The target is a bacterial toxin of the BrnT family: MNNKNKFEWDENKRQSNIDKHGIDFEDAIQIFEDRMRVEAPSSQKGEERYITFGVVNEVVLAVVYTNRNNVKRIISARVAHENERRIYYFQE

The starting binder is a nanobody (VHH): QVQLVESGGGLVQAGGSLRLSCAASGFTVISYIMYWYRQAPGKEREWVAAILRRGGGTEYADSVKGRFTISRDNAKNTVYLQMNSLKPEDTAVYYCYVYAGDHYWGQGTQVTVSA

Predicted structure:
């Protein structure tokens, strides 16, 4: 269930993310290995959420997560929008 | 260790200007992406501006382009938000933010723009 780097998710959310965005959370967590990834706060609905922009399999993704006791709970994963890709590529 | 302290907020009439400051400690501002966010009462926090690492430039939300300027003074380890042509819609608490190994927020500074 959990990856070596302490990730978790709701299985129904994982499946719906595949259906809606074509991205499996099991692949999306590779984003945290991108040393050039960009971290920012995300819009909040009750709990503090964060969004990461980074490359997975040559595509810039946006992954939304929250922190729970040193475990990252993945909430959604999608292809990054143009302005998000701009931030990622022009950070230098 | 990492701290962000905003200042420079206040009450100003529409059309006026303010400069906000974000004094940082525990990291060097030139090496990180620094952001300004704002939150009006009853609304979600929204992104305002970002200053990228050395050489990367700046980015702005559409609602503030041409009126707001983000900058930094590396010697003072401080990031600024110059706000010109202020509107009542700019009324909010303004926060600076950084990801430096973890997520850090300042305490915020209130900006109130009266008609």
């Amino acid at each position: 269930m959990n990856n070596k780097n302490k990730f978790e998710w709701d299985e129904n959310k994982r499946q719906s993310n595949i259906d809606k965005h074509g991205i499996d959370f099991e692949d999306a967590i590779q984003i945290f290995e991108d040393r050039m990834r960009v971290e920012a706060p995300s819009s909040q609905k009750g709990e503090e959420r964060y969004i990461t922009f980074g490359v997975v399999n040559e595509v810039v993704l946006a992954v939304v997560y929250t922190n729970r006791n040193n475990v990252k709970r993945i909430i959604s994963a999608r292809v990054a929008h143009e302005n998000e890709r701009r931030i990622y590529y022009f950070q230098e | 260790q990492v701290q962000l302290v905003e200042s420079g907020g206040g009450l100003v009439q529409a059309g006026g200007s303010l400069r906000l400051s974000c004094a940082a400690s525990g990291f060097t501002v030139i090496s990180y992406i620094m952001y300004w966010y704002r939150q009006a009462p009853g609304k979600e926090r929204e992104w305002v501006a970002a200053i990228l690492r050395r050489g990367g430039g700046t980015e702005y939300a559409d609602s503030v382009k041409g009126r707001f300027t983000i900058s930094r003074d590396n010697a003072k380890n401080t990031v600024y938000l110059q706000m010109n042509s202020l509107k009542p819609e700019d009324t909010a608490v303004y926060y600076c933010y950084v990801y430096a190994g973890d997520h850090y927020w300042g305490q915020g500074t209130q900006v109130t723009v009266s008609a």

The site has two main parts. One is formed by target strand residues V38 to S43 and E48 to Y50, and the other by a helix carrying N83, R86, I87 and F90, with Q91 just beyond. The nanobody's CDR1, CDR3 and framework meet the strands, while CDR2 meets the helix. Residues are numbered sequentially along each chain, not by an antibody scheme.

All structures and outcomes here are computed, and none has been measured in an assay. Each round applies replacements to the incumbent, the best design so far, and is judged against it.

## Round 1: Y97->H

Binder Y97, in CDR3, rests against target A40 and P41. The model's output for Y97->H is impaired binding. The variant has no reliable pose, so its contacts cannot be read. Histidine is smaller and more polar than tyrosine and may suit this nonpolar patch less well. The starting design remains the incumbent.

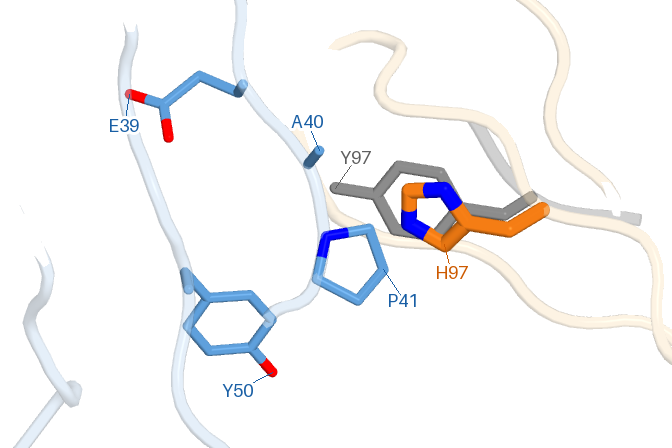
Y97->H beside target E39, A40, P41 and Y50, with the old side chain in gray, the new one in orange and target residues in blue. Here and below, any dashes link polar atoms that lie close in one sampled model; the text goes by what most predictions agree on, which may be fewer bonds.

## Round 2: L52->M + H103->Y

Binder L52, in CDR2, lies against target F90 and Q91. Binder H103, in CDR3, contacts target E39 and Y50 and hydrogen-bonds to target Y65. Under L52->M + H103->Y, predicted binding is worse. The model cannot place the variant with confidence. A larger ring at 103 could disturb the hydrogen bond, but the flexible methionine may equally be responsible. Neither replacement is kept.

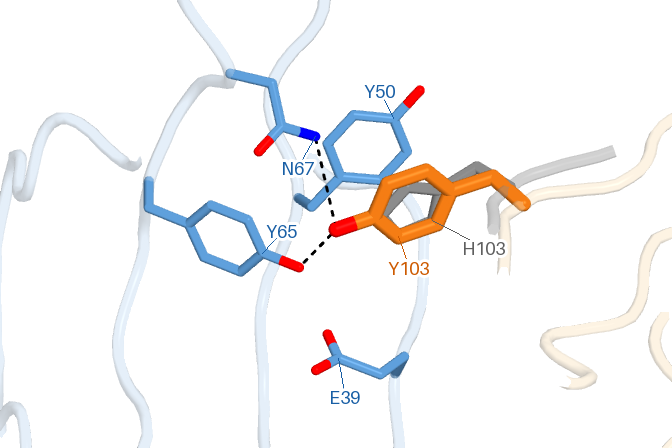
H103->Y with target E39, Y50, Y65 and N67.

## Round 3: I33->Q + H103->I

Binder I33, in CDR1, makes a hydrophobic contact with target V38, while H103 sits by target E39, Y50 and Y65. With I33->Q + H103->I in place, the binder is expected to hold the target more loosely. No dependable complex emerges. The pair puts a polar amide beside a valine and removes a hydrogen-bonding ring, and either could be costly. The incumbent stands.

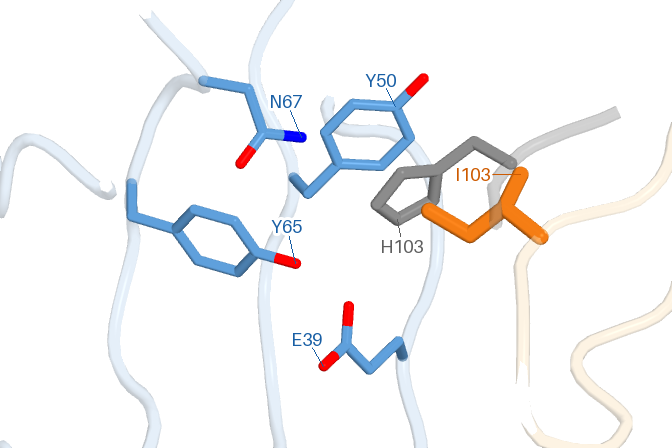
H103->I near target E39, Y50, Y65 and N67.

## Round 4: Y97->E

This replacement puts an acid where the binder's tyrosine covers target A40 and P41. Computed binding after Y97->E is weaker, and the pose is uncertain. Alanine and proline side chains offer a carboxylate no partner, and the nearby target E39 may repel it. Y97 stays.

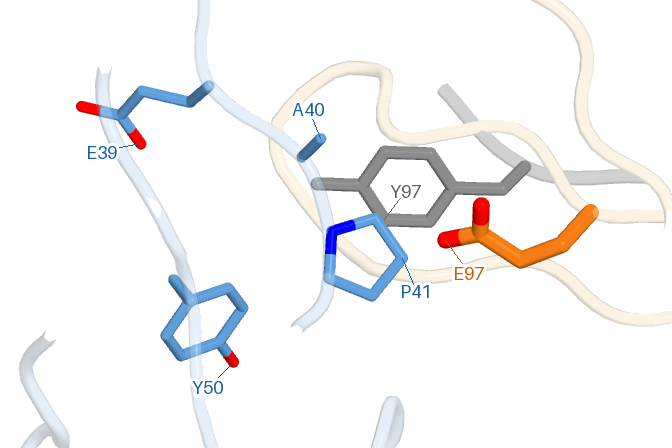
Y97->E with target E39, A40, P41 and Y50.

## Round 5: Y32->N + L52->N

Binder Y32, in CDR1, has no stable contact with the target, whereas L52 leans on target F90 and Q91. Our model suggests that Y32->N + L52->N enhances recognition of the target.

N32 also stays clear of the target. N52 keeps the contact with Q91 and adds hydrogen bonds to the backbone of target I87 and F90, and binder E59 now reaches I87. The end of a helix exposes backbone groups that a short amide can satisfy and leucine cannot. This makes N52 the likelier source of the gain, although it is not tested alone. Both replacements enter the incumbent.

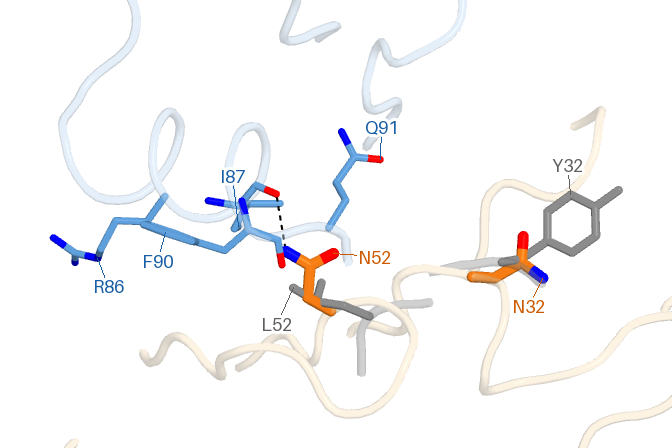
L52->N and Y32->N, shown with target R86, I87, F90 and Q91.

## Round 6: E59->D + H103->F

Binder E59, in CDR2, lies along target N83, R86 and I87 and forms a salt bridge with R86. H103 now rests on target Y50. Swapped into the incumbent, E59->D + H103->F severely impairs predicted binding. The variant has no trustworthy pose. Aspartate keeps the charge with less reach, and phenylalanine lacks histidine's polar nitrogens, but their effects cannot be separated. Both are discarded.

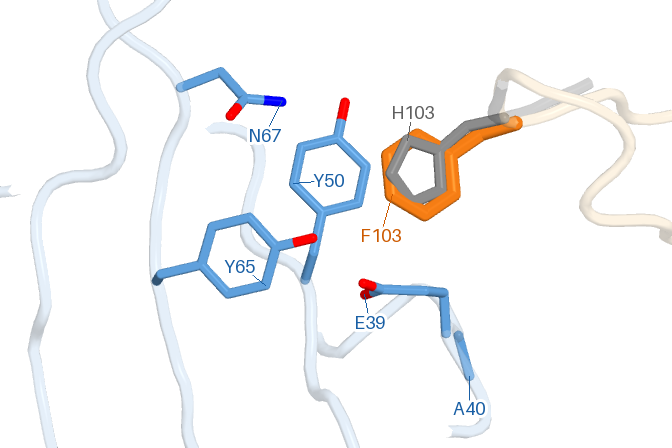
H103->F among target E39, A40, Y50, Y65 and N67.

## Round 7: G56->Y + Y97->W

Binder G56, in CDR2, only grazes target F90 and E92, and Y97 covers target A40 and P41. For G56->Y + Y97->W, the model reports reduced binding. It finds no convincing placement. Both replacements add bulk, so crowding is plausible, as is strain in a loop that loses a glycine. The incumbent is unchanged.

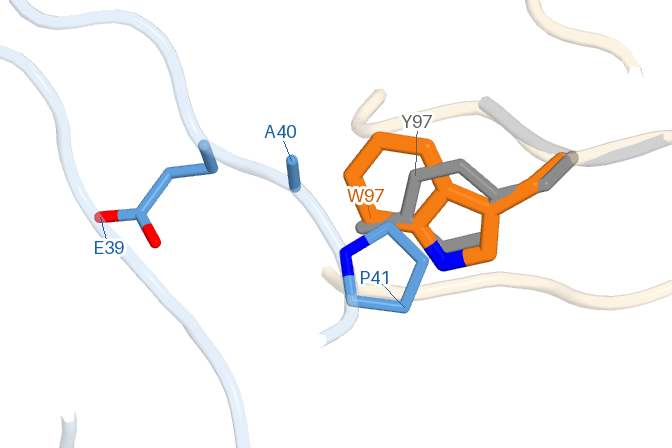
Y97->W beside target E39, A40 and P41.

## Round 8: N52->Q + Y97->H

Binder N52 hydrogen-bonds to the backbone of target I87 and F90 and touches Q91, while Y97 lies on target A40 and P41. Under N52->Q + Y97->H, modelled binding is far worse, with no reliable pose. Histidine at 97 was already unfavorable in the starting design, and glutamine's extra methylene may carry the amide past its backbone partners. Neither is carried forward.

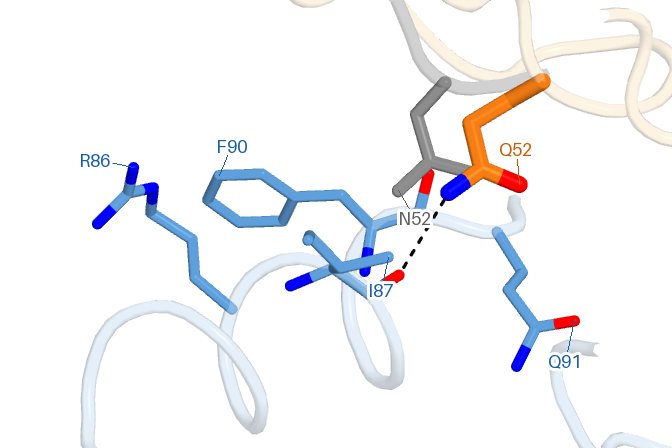
N52->Q with target R86, I87, F90 and Q91.

## Round 9: Y97->F + Y99->D

In the binder's CDR3, Y97 contacts target A40 and P41, and Y99 lies against target E39. The Y97->F + Y99->D variant is predicted to bind much more loosely. Its placement is uncertain. Aspartate would trade an aromatic surface for a negative charge beside E39, a likely source of repulsion, though the lost hydroxyl at 97 may also matter. Both tyrosines stay.

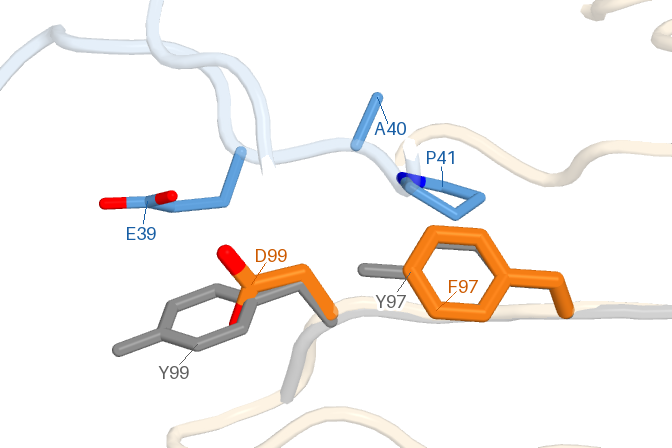
Y97->F + Y99->D laid onto the earlier design's pose, with target E39, A40 and P41.

## Round 10: G56->S + E59->I

Binder G56 sits at the edge of target F90 and E92. E59 contacts target N83, R86 and I87 and pairs with the charge of R86. Predicted binding after G56->S + E59->I is about the same.

S56 just brushes E92, and I59 gives up the salt bridge to lie against target F90. Binder I33 gains a contact with target Q91, while binder Y35 loses target A40 and N52 loses its hydrogen bond to I87. New packing appears to offset the losses, so the salt bridge seems dispensable in this setting. With no gain, the incumbent stays.

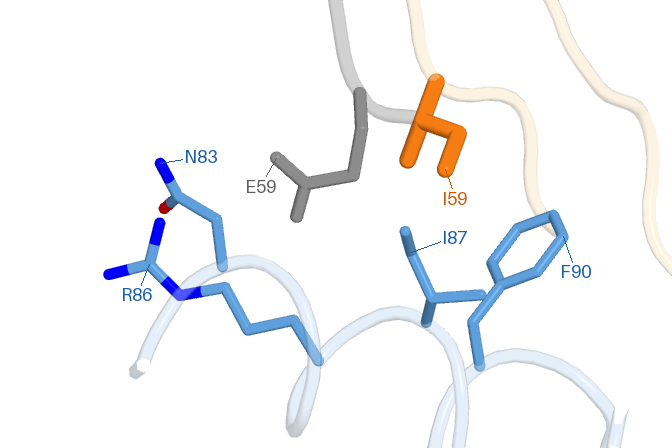
E59->I with target N83, R86, I87 and F90.

## Round 11: Y97->H

Binder Y97, still against target A40 and P41, is now replaced alone in the design carrying N32 and N52. Our model suggests that Y97->H hinders recognition of the target.

H97 keeps both contacts, and binder H103 gains one with A40, but a salt bridge between binder E44 and target K45 disappears. Touching the same residues need not mean fitting them equally well, and the polar ring may be the difficulty. The loss is smaller than in round 8, which suggests that N52->Q added harm there. Y97 is retained.

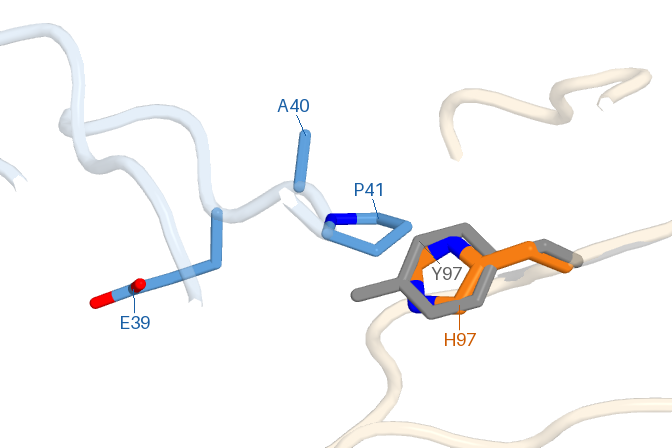
Y97->H next to target E39, A40 and P41.

## Round 12: Y97->M

A flexible, nonpolar chain replaces the binder's ring over target A40 and P41. Introduced into the incumbent, Y97->M greatly impairs computed binding. The model settles on no dependable pose. Hydrophobicity alone seems insufficient here, and shape or rigidity may matter too. The replacement is dropped.

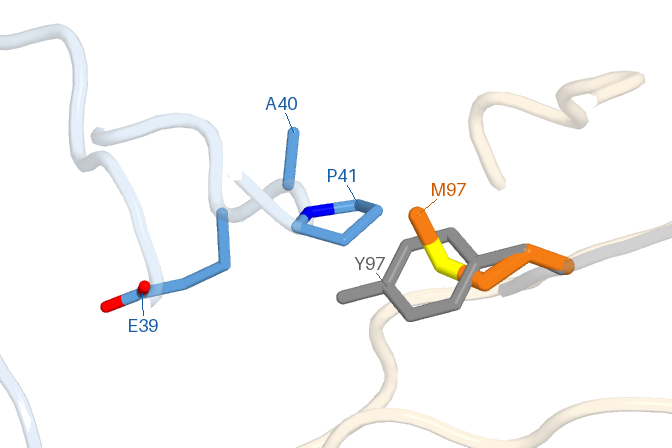
Y97->M laid onto the earlier design's pose, with target E39, A40 and P41.

## Round 13: I33->V + R53->A

Binder I33 now touches both target V38 and I87. Binder R53, in CDR2, lies against target Q91 and hydrogen-bonds to it. The model's output for I33->V + R53->A is impaired binding, without a reliable pose. Both side chains shrink, probably costing hydrophobic contact at 33 and the hydrogen bond at 53, in unknown shares. Neither is kept.

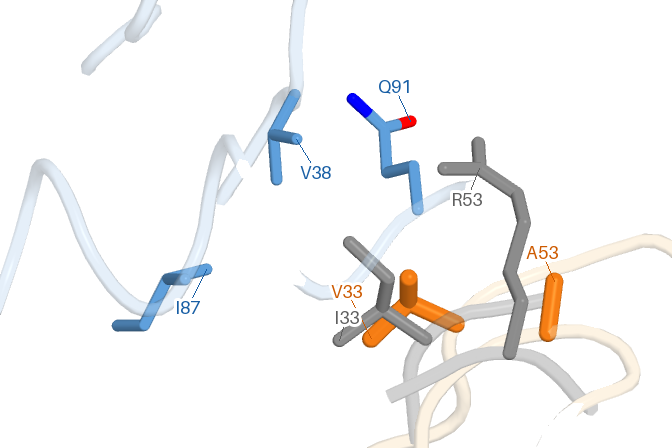
I33->V + R53->A with target V38, I87 and Q91.

## Round 14: Y35->F

Binder Y35, in CDR1, rests on target A40. Under Y35->F, predicted binding is better.

F35 makes only light contact with target V38, E39 and A40. The salt bridge from binder E44 to target K45 is lost, as is the packing of binder R53 on target Q91, so the contacts do not explain the gain. One possibility is that the hydroxyl was costly to bury beside a nonpolar surface. F35 joins the incumbent.

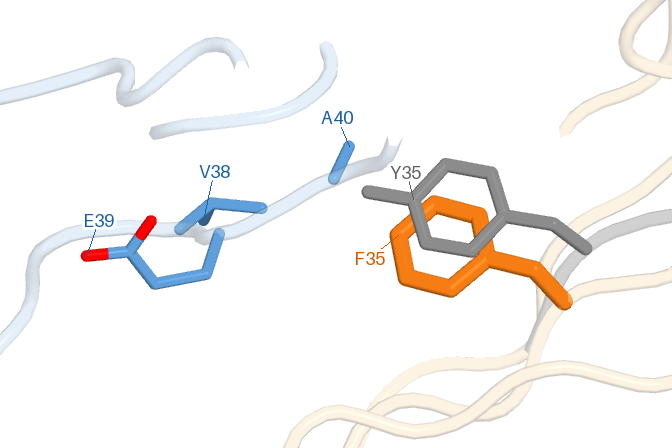
Y35->F with target V38, E39 and A40.

## Round 15: I51->F + Y97->T

Binder I51, in CDR2, scarcely reaches target F90, and Y97 covers target A40 and P41. With I51->F + Y97->T, the binder is predicted to bind far more tightly.

F51 has no consistent target contact, and T97 touches only P41. Binder H103 moves into contact with A40 and binder E59 with target N83, while N52 loses its packing on F90. Threonine is short and branched, unlike the other residues tried at 97, and may let the neighboring side chains settle closer. However, F51 could reshape CDR2 from within, and F35 is now present, so the gain cannot be assigned to T97 alone. The pair enters the incumbent.

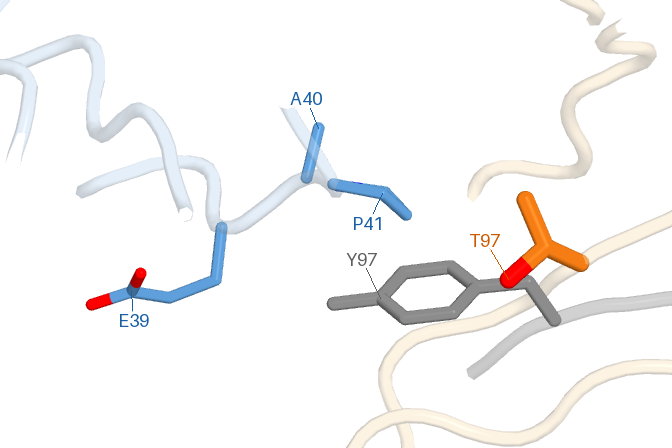
Y97->T with target E39, A40 and P41.

## Round 16: R53->N

Binder R53 now only skims target M36, F90 and Q91. Computed binding after R53->N is much weaker.

N53 packs against Q91, and binder N52 regains contact with F90, so the contacts do not account for the loss. Arginine may contribute through its charge or its influence on the loop. R53 is retained.

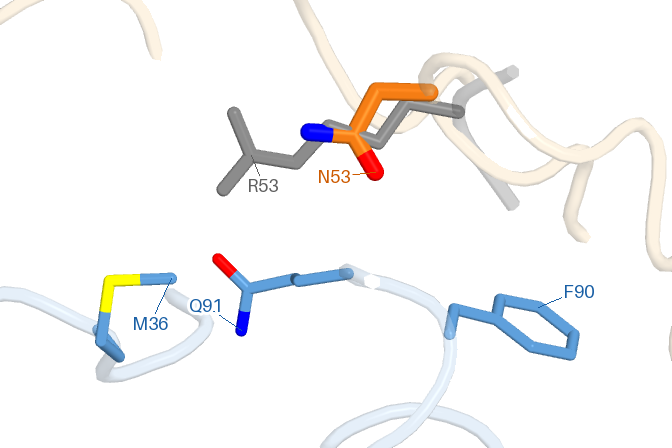
R53->N with target M36, F90 and Q91.

## The resulting design

The best design comes from round 15 and carries Y32->N + Y35->F + I51->F + L52->N + Y97->T. Its modelled interface is confident, and its predicted binding is far better than that of the start.

Its sequence is: QVQLVESGGGLVQAGGSLRLSCAASGFTVISNIMFWYRQAPGKEREWVAAFNRRGGGTEYADSVKGRFTISRDNAKNTVYLQMNSLKPEDTAVYYCTVYAGDHYWGQGTQVTVSA

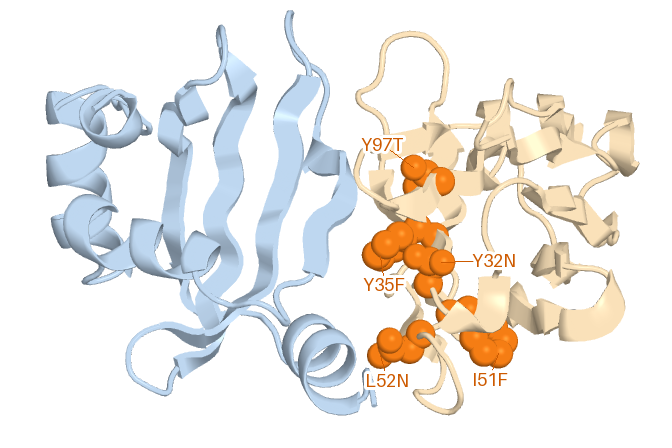
The whole final complex, with the target in pale blue, the binder in pale orange and side chains that differ from the start as orange spheres.

## What the target asks of a binder

Along the target's strand, the predictions favor mostly nonpolar, well-fitted side chains: binder I33 on V38, F35 on A40, and T97 on P41, with T97 supported only alongside F51. Binder Y99 covers target E39, and H103 contacts target E39, A40 and Y50. The binder's framework, never varied, completes this face. Y37 and W105 lie on P41, Y37 and R45 hydrogen-bond to the backbone of target P41 and S42 respectively, and R45 forms a salt bridge with target E48.

At the helix, the predictions favor a short amide at binder 52, bonded to the backbone of target I87, and arginine at 53 despite its sparse contacts. Binder E59 pairs with target R86, although isoleucine there does about as well when combined with S56.

The predictions disfavor histidine, glutamate or methionine at binder 97 and asparagine at 53, each tested alone. Paired replacements give weaker grounds for avoiding an acid at 99, glutamine at 52, a shorter acid at 59, added bulk at 56 and 97, and the loss of I33 or H103.